Side-chain edits at the binding surface of a BON domain-containing protein from Armatimonadota bacterium

The surface of the target covered by the binder was largely greasy. It was formed by helical residues, many of them methionine, leucine, phenylalanine and valine, with a neighbouring loop and the start of a strand at its edge. A few polar and acidic residues were scattered among them, so a partner could use both hydrophobic packing and charge pairing. The binder was a minibinder of 86 residues that met this surface with two helices. All structures and all effects on binding described here were computed from models, and none has been tested at the bench.

Target sequence: MSVVFDEMLNQLILQRLMYDRRTAGAVLDVNCKDGCVCLTGCVDTLEQKEAALFLVEGLTGIKEVNDRIIVRQRFSETA

Starting binder sequence: HQRLSEEERREIRAMIMMAQQFQRIFSETIEFVRERIKELREEARRRGSPRARELIAYLERNLKRFERFFARITAEIAKLERELQQ

The predicted pose of the binder on its target:
Amino acid sequence: MSVVFDEMLNQLILQRLMYDRRTAGAVLDVNCKDGCVCLTGCVDTLEQKEAALFLVEGLTGIKEVNDRIIVRQRFSETA
Amino acid sequence: HQRLSEEERREIRAMIMMAQQFQRIFSETIEFVRERIKELREEARRRGSPRARELIAYLERNLKRFERFFARITAEIAKLERELQQ
């Protein structure tokens, strides 16, 4: 597929992250190359991270997801 | 003016339809993000929040990307429509 497909996928992922209230308050960057998606940034809870990954994995055409999302250390206060 | 095969015409029509769907998605997204930025700016003005400032900058950066991508899709559709009519 083309570079246009990677950019389209990137924009679609960002759109979904911005619409969902559990992820909309986080700064999450998306980098797509050859159908492989890399997510970077910070979230407050594991549930937020899982929501972000779920939204990405719901798209067709993704070959691989590389999760580099960091959950804030203060989340462990509830572990 | 009948340079395109039936198969080529079918492919171009499919590309136009898919691109139009992305136009609709991104048009709605652009409006949504603009409204979110407006709301956050009003909250930041009232409460003074560095976090709101960072989120606004993030949204504005990505809004520009959405707008550029929308413009590219629009131009591509126009190009494909011209090819289909040759």

In the starting model, the binder's first helix placed Phe22, Phe26, Thr29 and Phe32 along the target's Met8, Gln11, Gln15 and Tyr19. Its second helix placed Leu55, Tyr58, Leu59, Asn62, Phe66 and Phe69 over a stretch running from the target's Gly25 and Leu28 past Met18 to Glu7, while binder Arg51 paired with target Asp44. This design was the first reference.

The first round changed three residues of the binder's second helix: leucine 55 to methionine, tyrosine 58 to glutamine and phenylalanine 69 to arginine. Against the reference, the triple edit was predicted to be far worse, and the reference was kept. Leu55 had packed on target Gly25, Tyr58 on Met18, Val27 and Leu28 with a side-chain hydrogen bond to the backbone of Leu28, and Phe69 on Glu7, Met8 and Gln11. The edited complex could not be modeled reliably, so its new contacts are unknown. Two aromatic rings had given way to polar or charged chains on a greasy surface, which may explain the loss, although the edits could not be separated.

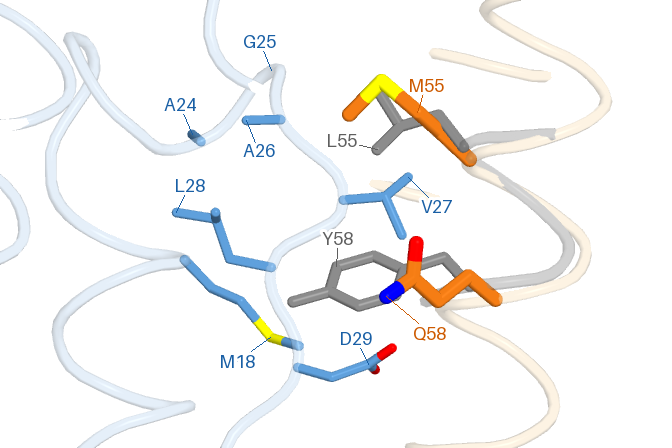
Binder edits tyrosine 58 to glutamine and leucine 55 to methionine, laid onto the earlier design's pose, near target Met18, Val27 and Leu28, with the old side chains gray, the new ones orange and the target's residues blue. In every panel, a dashed line is a polar contact in that particular model; the text goes by what most predictions agree on, which may be fewer bonds.

The second round combined phenylalanine 26 to tryptophan, tyrosine 58 to phenylalanine and arginine 65 to lysine. Predicted binding went down, and the reference stood. Phe26 had packed on target Gln11, and Arg65 had only grazed Asn10, Gln11 and Leu14. No dependable model of the new contacts emerged. Phenylalanine lacks the hydroxyl with which Tyr58 had bonded to the backbone of target Leu28, so a lost hydrogen bond is one possible cause among the three edits.

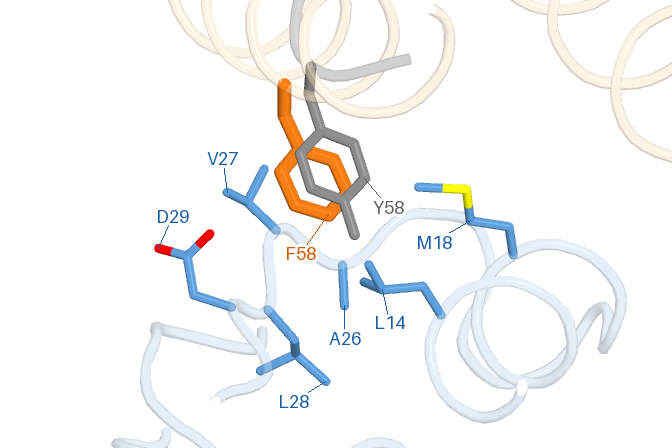
Binder edit tyrosine 58 to phenylalanine, near target Met18, Val27 and Leu28.

The third round joined phenylalanine 26 to tyrosine, phenylalanine 32 to histidine and arginine 51 to phenylalanine. I would call this set a clear loser for binding by the model's estimate, far below the reference, which was retained. Phe32 had packed on target Tyr19, and Arg51 had formed a salt bridge with Asp44 while lying near the like-charged Arg72. The edited pose was too uncertain to read. Phenylalanine cannot replace a positive charge opposite Asp44, which probably contributed, but the shares of the three edits remained unknown.

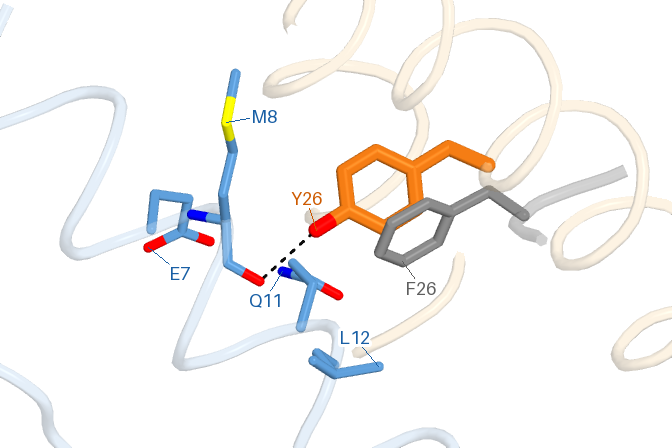
Binder edit phenylalanine 26 to tyrosine, near target Met8 and Gln11.

The fourth round made one edit in the second helix, phenylalanine 66 to histidine. With it, the target was expected to find the binder an essentially unchanged partner, and the reference stayed. Phe66 had packed on target Gln11, Leu14 and Met18. His66 packed only on Gln11 but hydrogen-bonded to both its side chain and its backbone. Polar contact with the glutamine may have made up for the lost greasy contact.

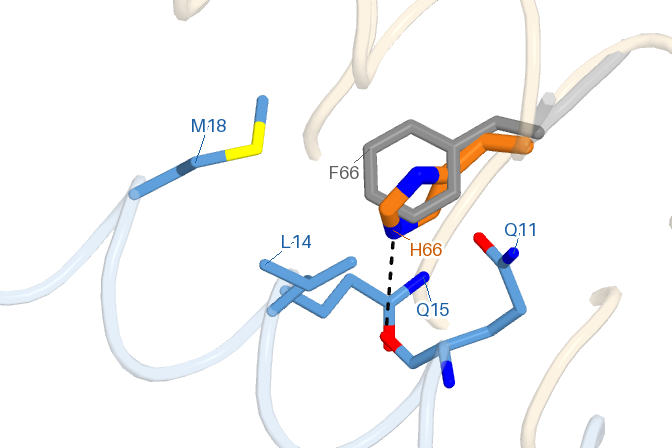
Binder edit phenylalanine 66 to histidine, near target Gln11, Leu14 and Met18.

The fifth round tested arginine 65 to lysine alone. Its predicted effect on binding was neutral, and the edit was not carried forward. Arg65 had made only marginal contact with target Asn10, Gln11 and Leu14, and Lys65 grazed Gln11 alone. Both side chains are long and positively charged, so little of substance had changed.

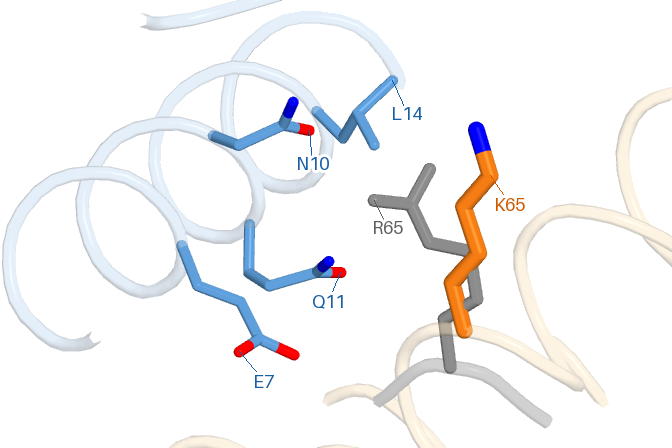
Binder edit arginine 65 to lysine, near target Asn10, Gln11 and Leu14.

The sixth round brought together phenylalanine 26 to glutamine, tyrosine 58 to valine and phenylalanine 66 to valine. Compared with the reference, the combination was predicted to be far worse and was dropped. Phe26 had packed on target Gln11, Tyr58 on Met18, Val27 and Leu28, and Phe66 on Gln11, Leu14 and Met18. The replacements had no trustworthy modeled pose. Three aromatic rings had been lost at once, and the smaller or more polar substitutes probably covered less of the hydrophobic surface.

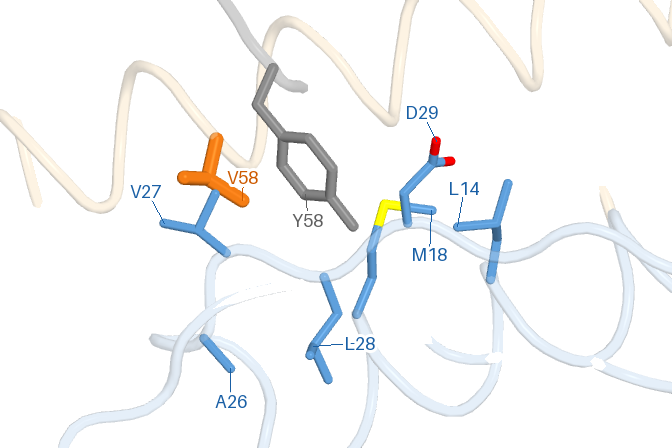
Binder edit tyrosine 58 to valine, near target Met18, Val27 and Leu28.

The seventh round changed arginine 36, in the first helix, to phenylalanine. Binding was predicted to go down, and the reference was unchanged. Arg36 had lain at the margin of target Met18 and Ala24, with only slight contact. The edited complex gave no reliable pose, and so little contact beforehand did not explain the loss.

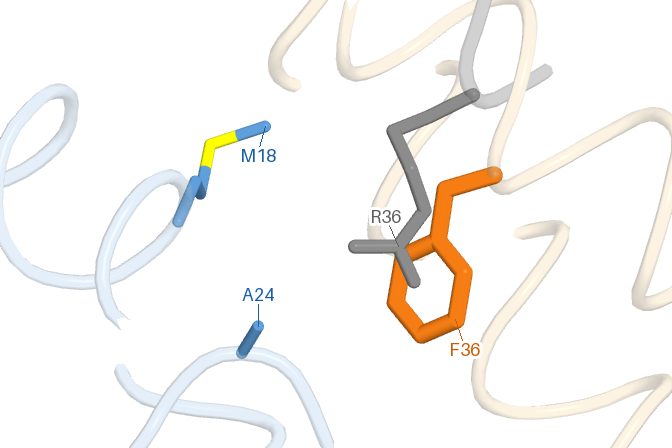
Binder edit arginine 36 to phenylalanine, near target Met18 and Ala24.

The eighth round combined phenylalanine 26 to leucine, arginine 41 to lysine and leucine 59 to phenylalanine. I would call the set a predicted winner for binding, and the triply edited design became the new reference. Leu26 kept only a light touch on target Gln11, where Phe26 had packed. Residue 41 had no steady target contact before or after. Phe59 packed on Met18 as Leu59 had, and binder Arg65 gained a hydrogen bond to Asn10. A larger aromatic side chain against Met18 could have helped, but the three edits were never tested apart.

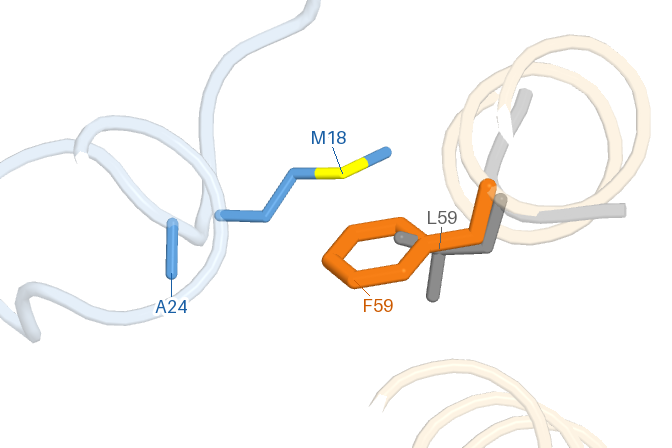
Binder edit leucine 59 to phenylalanine, near target Met18 and Ala24.

The ninth round changed isoleucine 73, near the end of the second helix, to leucine. With this edit the target was expected to find the binder a tighter partner, and the edit was carried forward. Ile73 had made no steady contact, whereas Leu73 lightly touched target Val4. Binder Phe22 also gained packing on Gln11, while Thr29 lost a hydrogen bond to Gln15 and Arg65 lost its bond to Asn10. The new greasy contact may have contributed, though the mixed changes did not fully account for the gain.

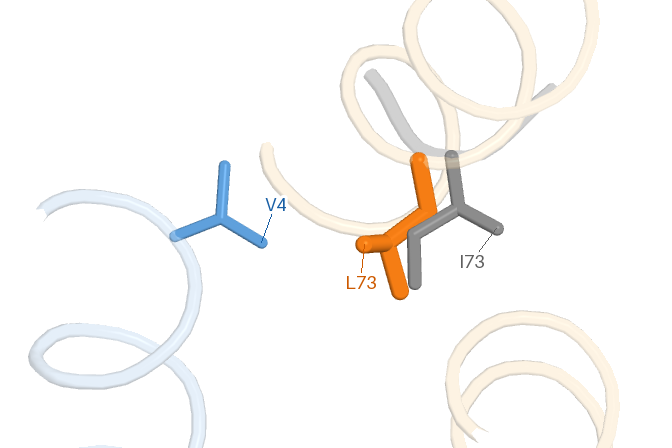
Binder edit isoleucine 73 to leucine, near target Val4.

The tenth round returned to arginine 65 to lysine, now on the improved reference. The predicted effect was again neutral, and arginine was kept. Arg65 now formed a salt bridge with target Glu7, while Lys65 only skimmed Gln11. Binder Val33 gained packing on Met18, which may have offset the loss.

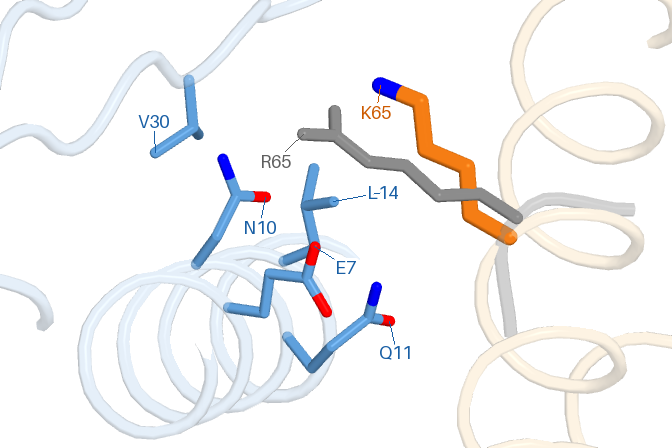
Binder edit arginine 65 to lysine on the updated reference, near target Glu7, Asn10 and Gln11.

The eleventh round changed valine 33, in the first helix, to tyrosine. Against the reference it was predicted to be far worse, and valine stayed. Val33 had sat lightly against target Met18. Tyrosine is much bulkier and may not have fitted there, but the edited pose was too uncertain to show it.

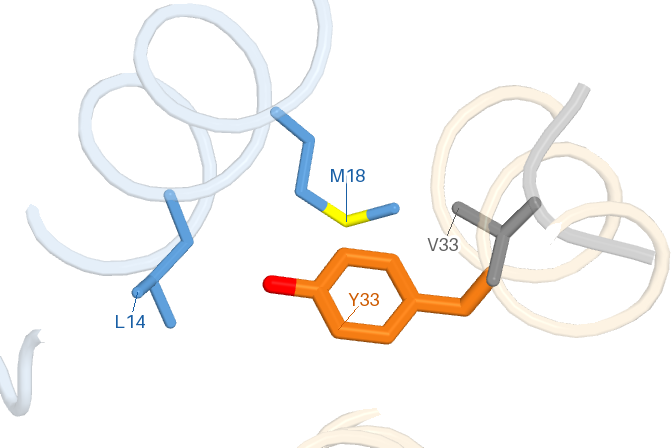
Binder edit valine 33 to tyrosine, near target Leu14 and Met18.

The twelfth round changed arginine 65 to proline. Predicted binding went down, and the reference was kept. The salt bridge from Arg65 to target Glu7 disappeared, leaving a slight touch on Gln11. Proline carries no charge and fits poorly within a helix, and either property could explain the loss.

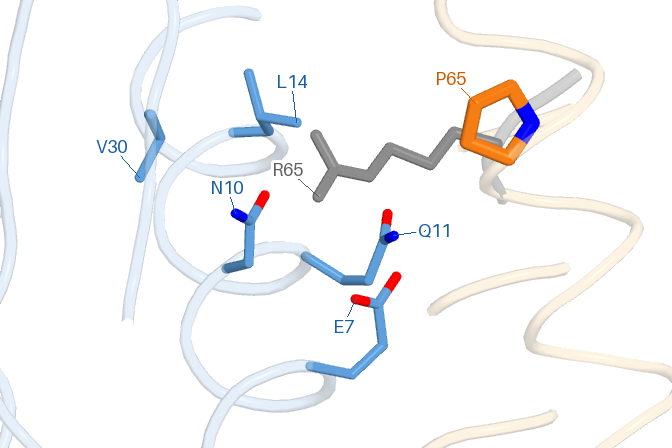
Binder edit arginine 65 to proline, near target Glu7, Asn10 and Gln11.

The thirteenth round changed three residues of the first helix: phenylalanine 22 to isoleucine, glutamate 28 to serine and phenylalanine 32 to tyrosine. I would call the set a loser for binding as modeled, and it was not adopted. Phe22 had packed on target Met8, Gln11 and Leu12, and Ile22 held only Met8. Glu28 had brushed Tyr19, Ser28 did not reach the target steadily, and Tyr32 packed on Tyr19 as Phe32 had. The smaller side chain at 22 may have cost contact, even though Thr29 gained a hydrogen bond to Gln15 and Val33 gained packing on Met18. The edits were not isolated.

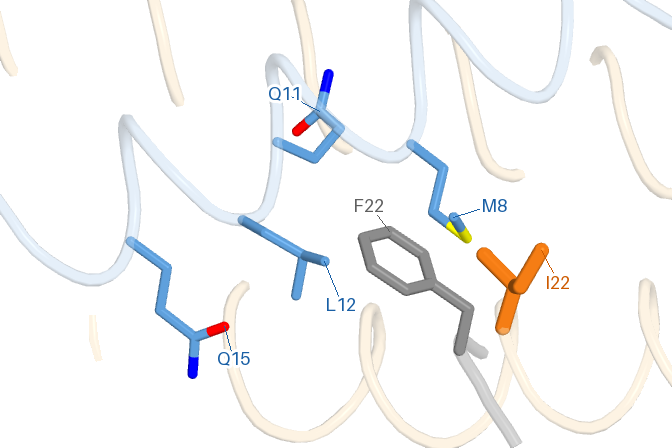
Binder edit phenylalanine 22 to isoleucine, near target Met8, Gln11 and Leu12.

The fourteenth round changed methionine 15, in the first helix, to phenylalanine. With it, the target was predicted to find the binder a tighter partner, and the edit entered the reference. Met15 had packed on target Met1, whereas Phe15 packed on Val4 and Phe5. Binder Met18 also gained contact with Phe5, and Leu73 with Met8. An aromatic ring among these greasy residues plausibly favored binding.

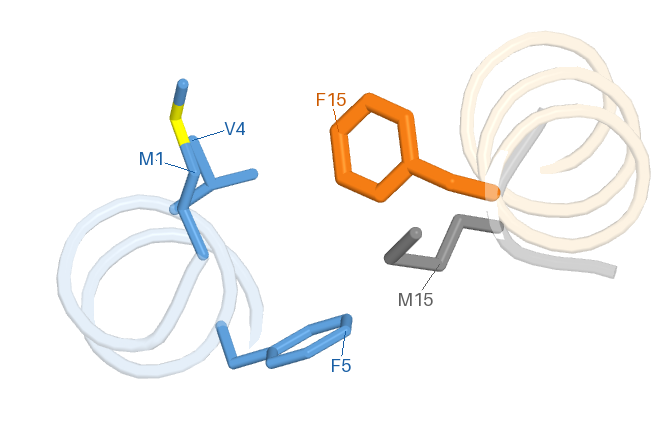
Binder edit methionine 15 to phenylalanine, near target Met1, Val4 and Phe5.

The fifteenth round changed phenylalanine 69, in the second helix, to glutamine. The predicted effect was strongly detrimental, and phenylalanine was kept. Phe69 had packed on target Val4, Glu7, Met8 and Gln11, and Gln69 barely reached Gln11. Binder Phe15, Phe22 and Arg65 each lost a contact as well. A polar chain probably could not replace the ring's hydrophobic packing.

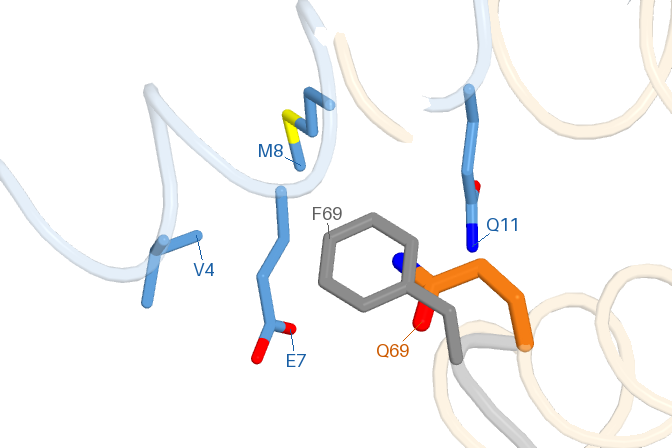
Binder edit phenylalanine 69 to glutamine, near target Val4, Glu7, Met8 and Gln11.

The sixteenth round tried arginine 65 to lysine on the latest reference. The two designs were predicted to bind about equally, and arginine remained. Arg65 had a salt bridge with target Glu7, a hydrogen bond to Asn10 and a backbone hydrogen bond to Gln11, and only the last survived with lysine. Binder Phe15 also lost its packing on Phe5. The contacts alone would have suggested a loss, so they did not explain the neutral result.

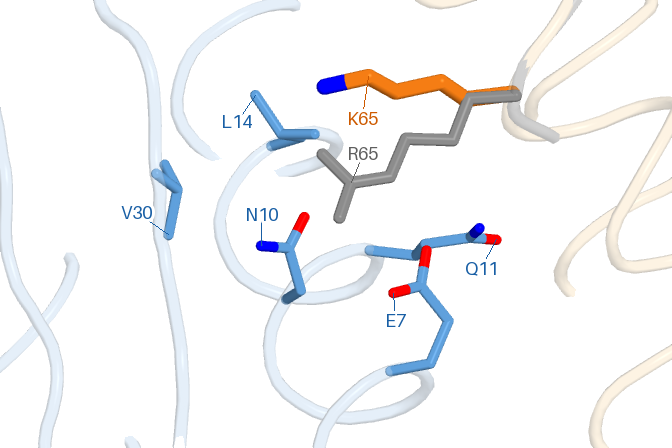
Binder edit arginine 65 to lysine on the later reference, near target Glu7, Asn10 and Gln11.

The seventeenth round changed phenylalanine 69 to leucine. Binding was predicted to go down, and the reference was unchanged. Leu69 still packed on target Glu7, Met8 and Gln11 but lost Val4. Elsewhere, binder Phe15 also let go of Val4, Leu73 of Met8, and the backbone of residue 65 of Gln11, while Arg51 gained a hydrogen bond to the backbone of Gly25. Leucine is hydrophobic but smaller than phenylalanine, which may be why it fell short.

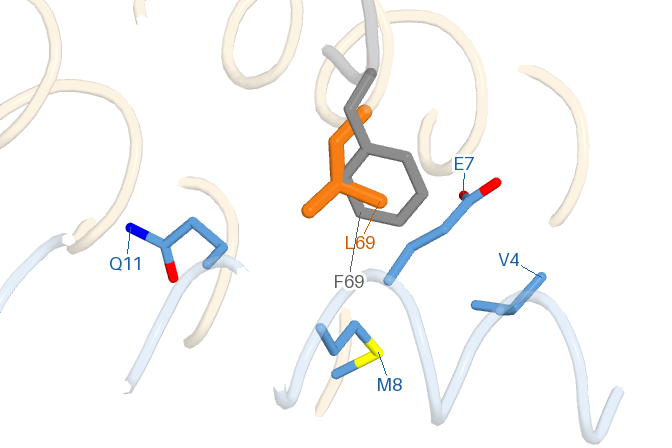
Binder edit phenylalanine 69 to leucine, near target Val4, Glu7, Met8 and Gln11.

The best design overall was therefore the reference reached in the fourteenth round. It carried Phe15, Leu26, Lys41, Phe59 and Leu73, and was predicted to bind far better than the starting design.

Final binder sequence: HQRLSEEERREIRAFIMMAQQFQRILSETIEFVRERIKELKEEARRRGSPRARELIAYFERNLKRFERFFARLTAEIAKLERELQQ

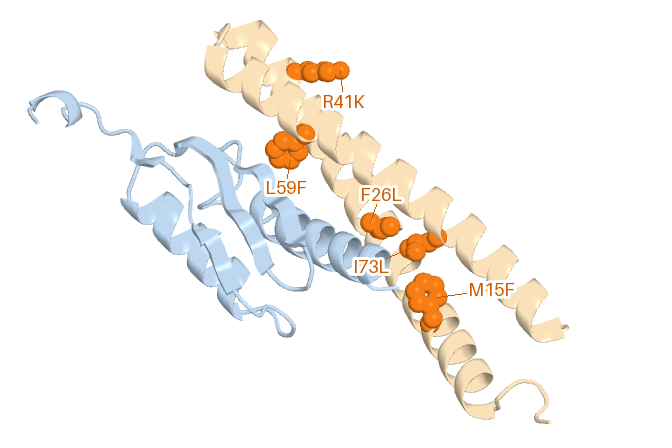
The whole final complex, with the target in pale blue, the binder in pale orange and the side chains that differ from the starting design as orange spheres.

Taken together, the predictions favored a binder that laid hydrophobic side chains along the target's helical surface and placed positive charge at its acidic edges. Position 69 was the clearest case: phenylalanine was preferred over leucine and, more strongly, over glutamine. Phenylalanine at 15, over target Val4 and Phe5, and leucine at 73 were each favored alone. Phenylalanine at 59 and leucine at 26 arrived together with lysine 41, so their separate value was unresolved. Position 66 tolerated histidine, so an aromatic ring able to form hydrogen bonds could serve there.

Tyr58 packed on target Met18, Val27 and Leu28 and bonded to the backbone of Leu28. Every set that replaced it was predicted to lose, although always with other edits present. The same caution applied to Phe22, and to Arg51, which faced Asp44. In the final model, Arg61 also paired with target Asp29, but it was never varied. Position 65 accepted arginine or lysine equally, whereas proline was disfavored. The predictions also advised against tyrosine at 33 and phenylalanine at 36, and against polar side chains at 69, where the target offered mainly a greasy surface.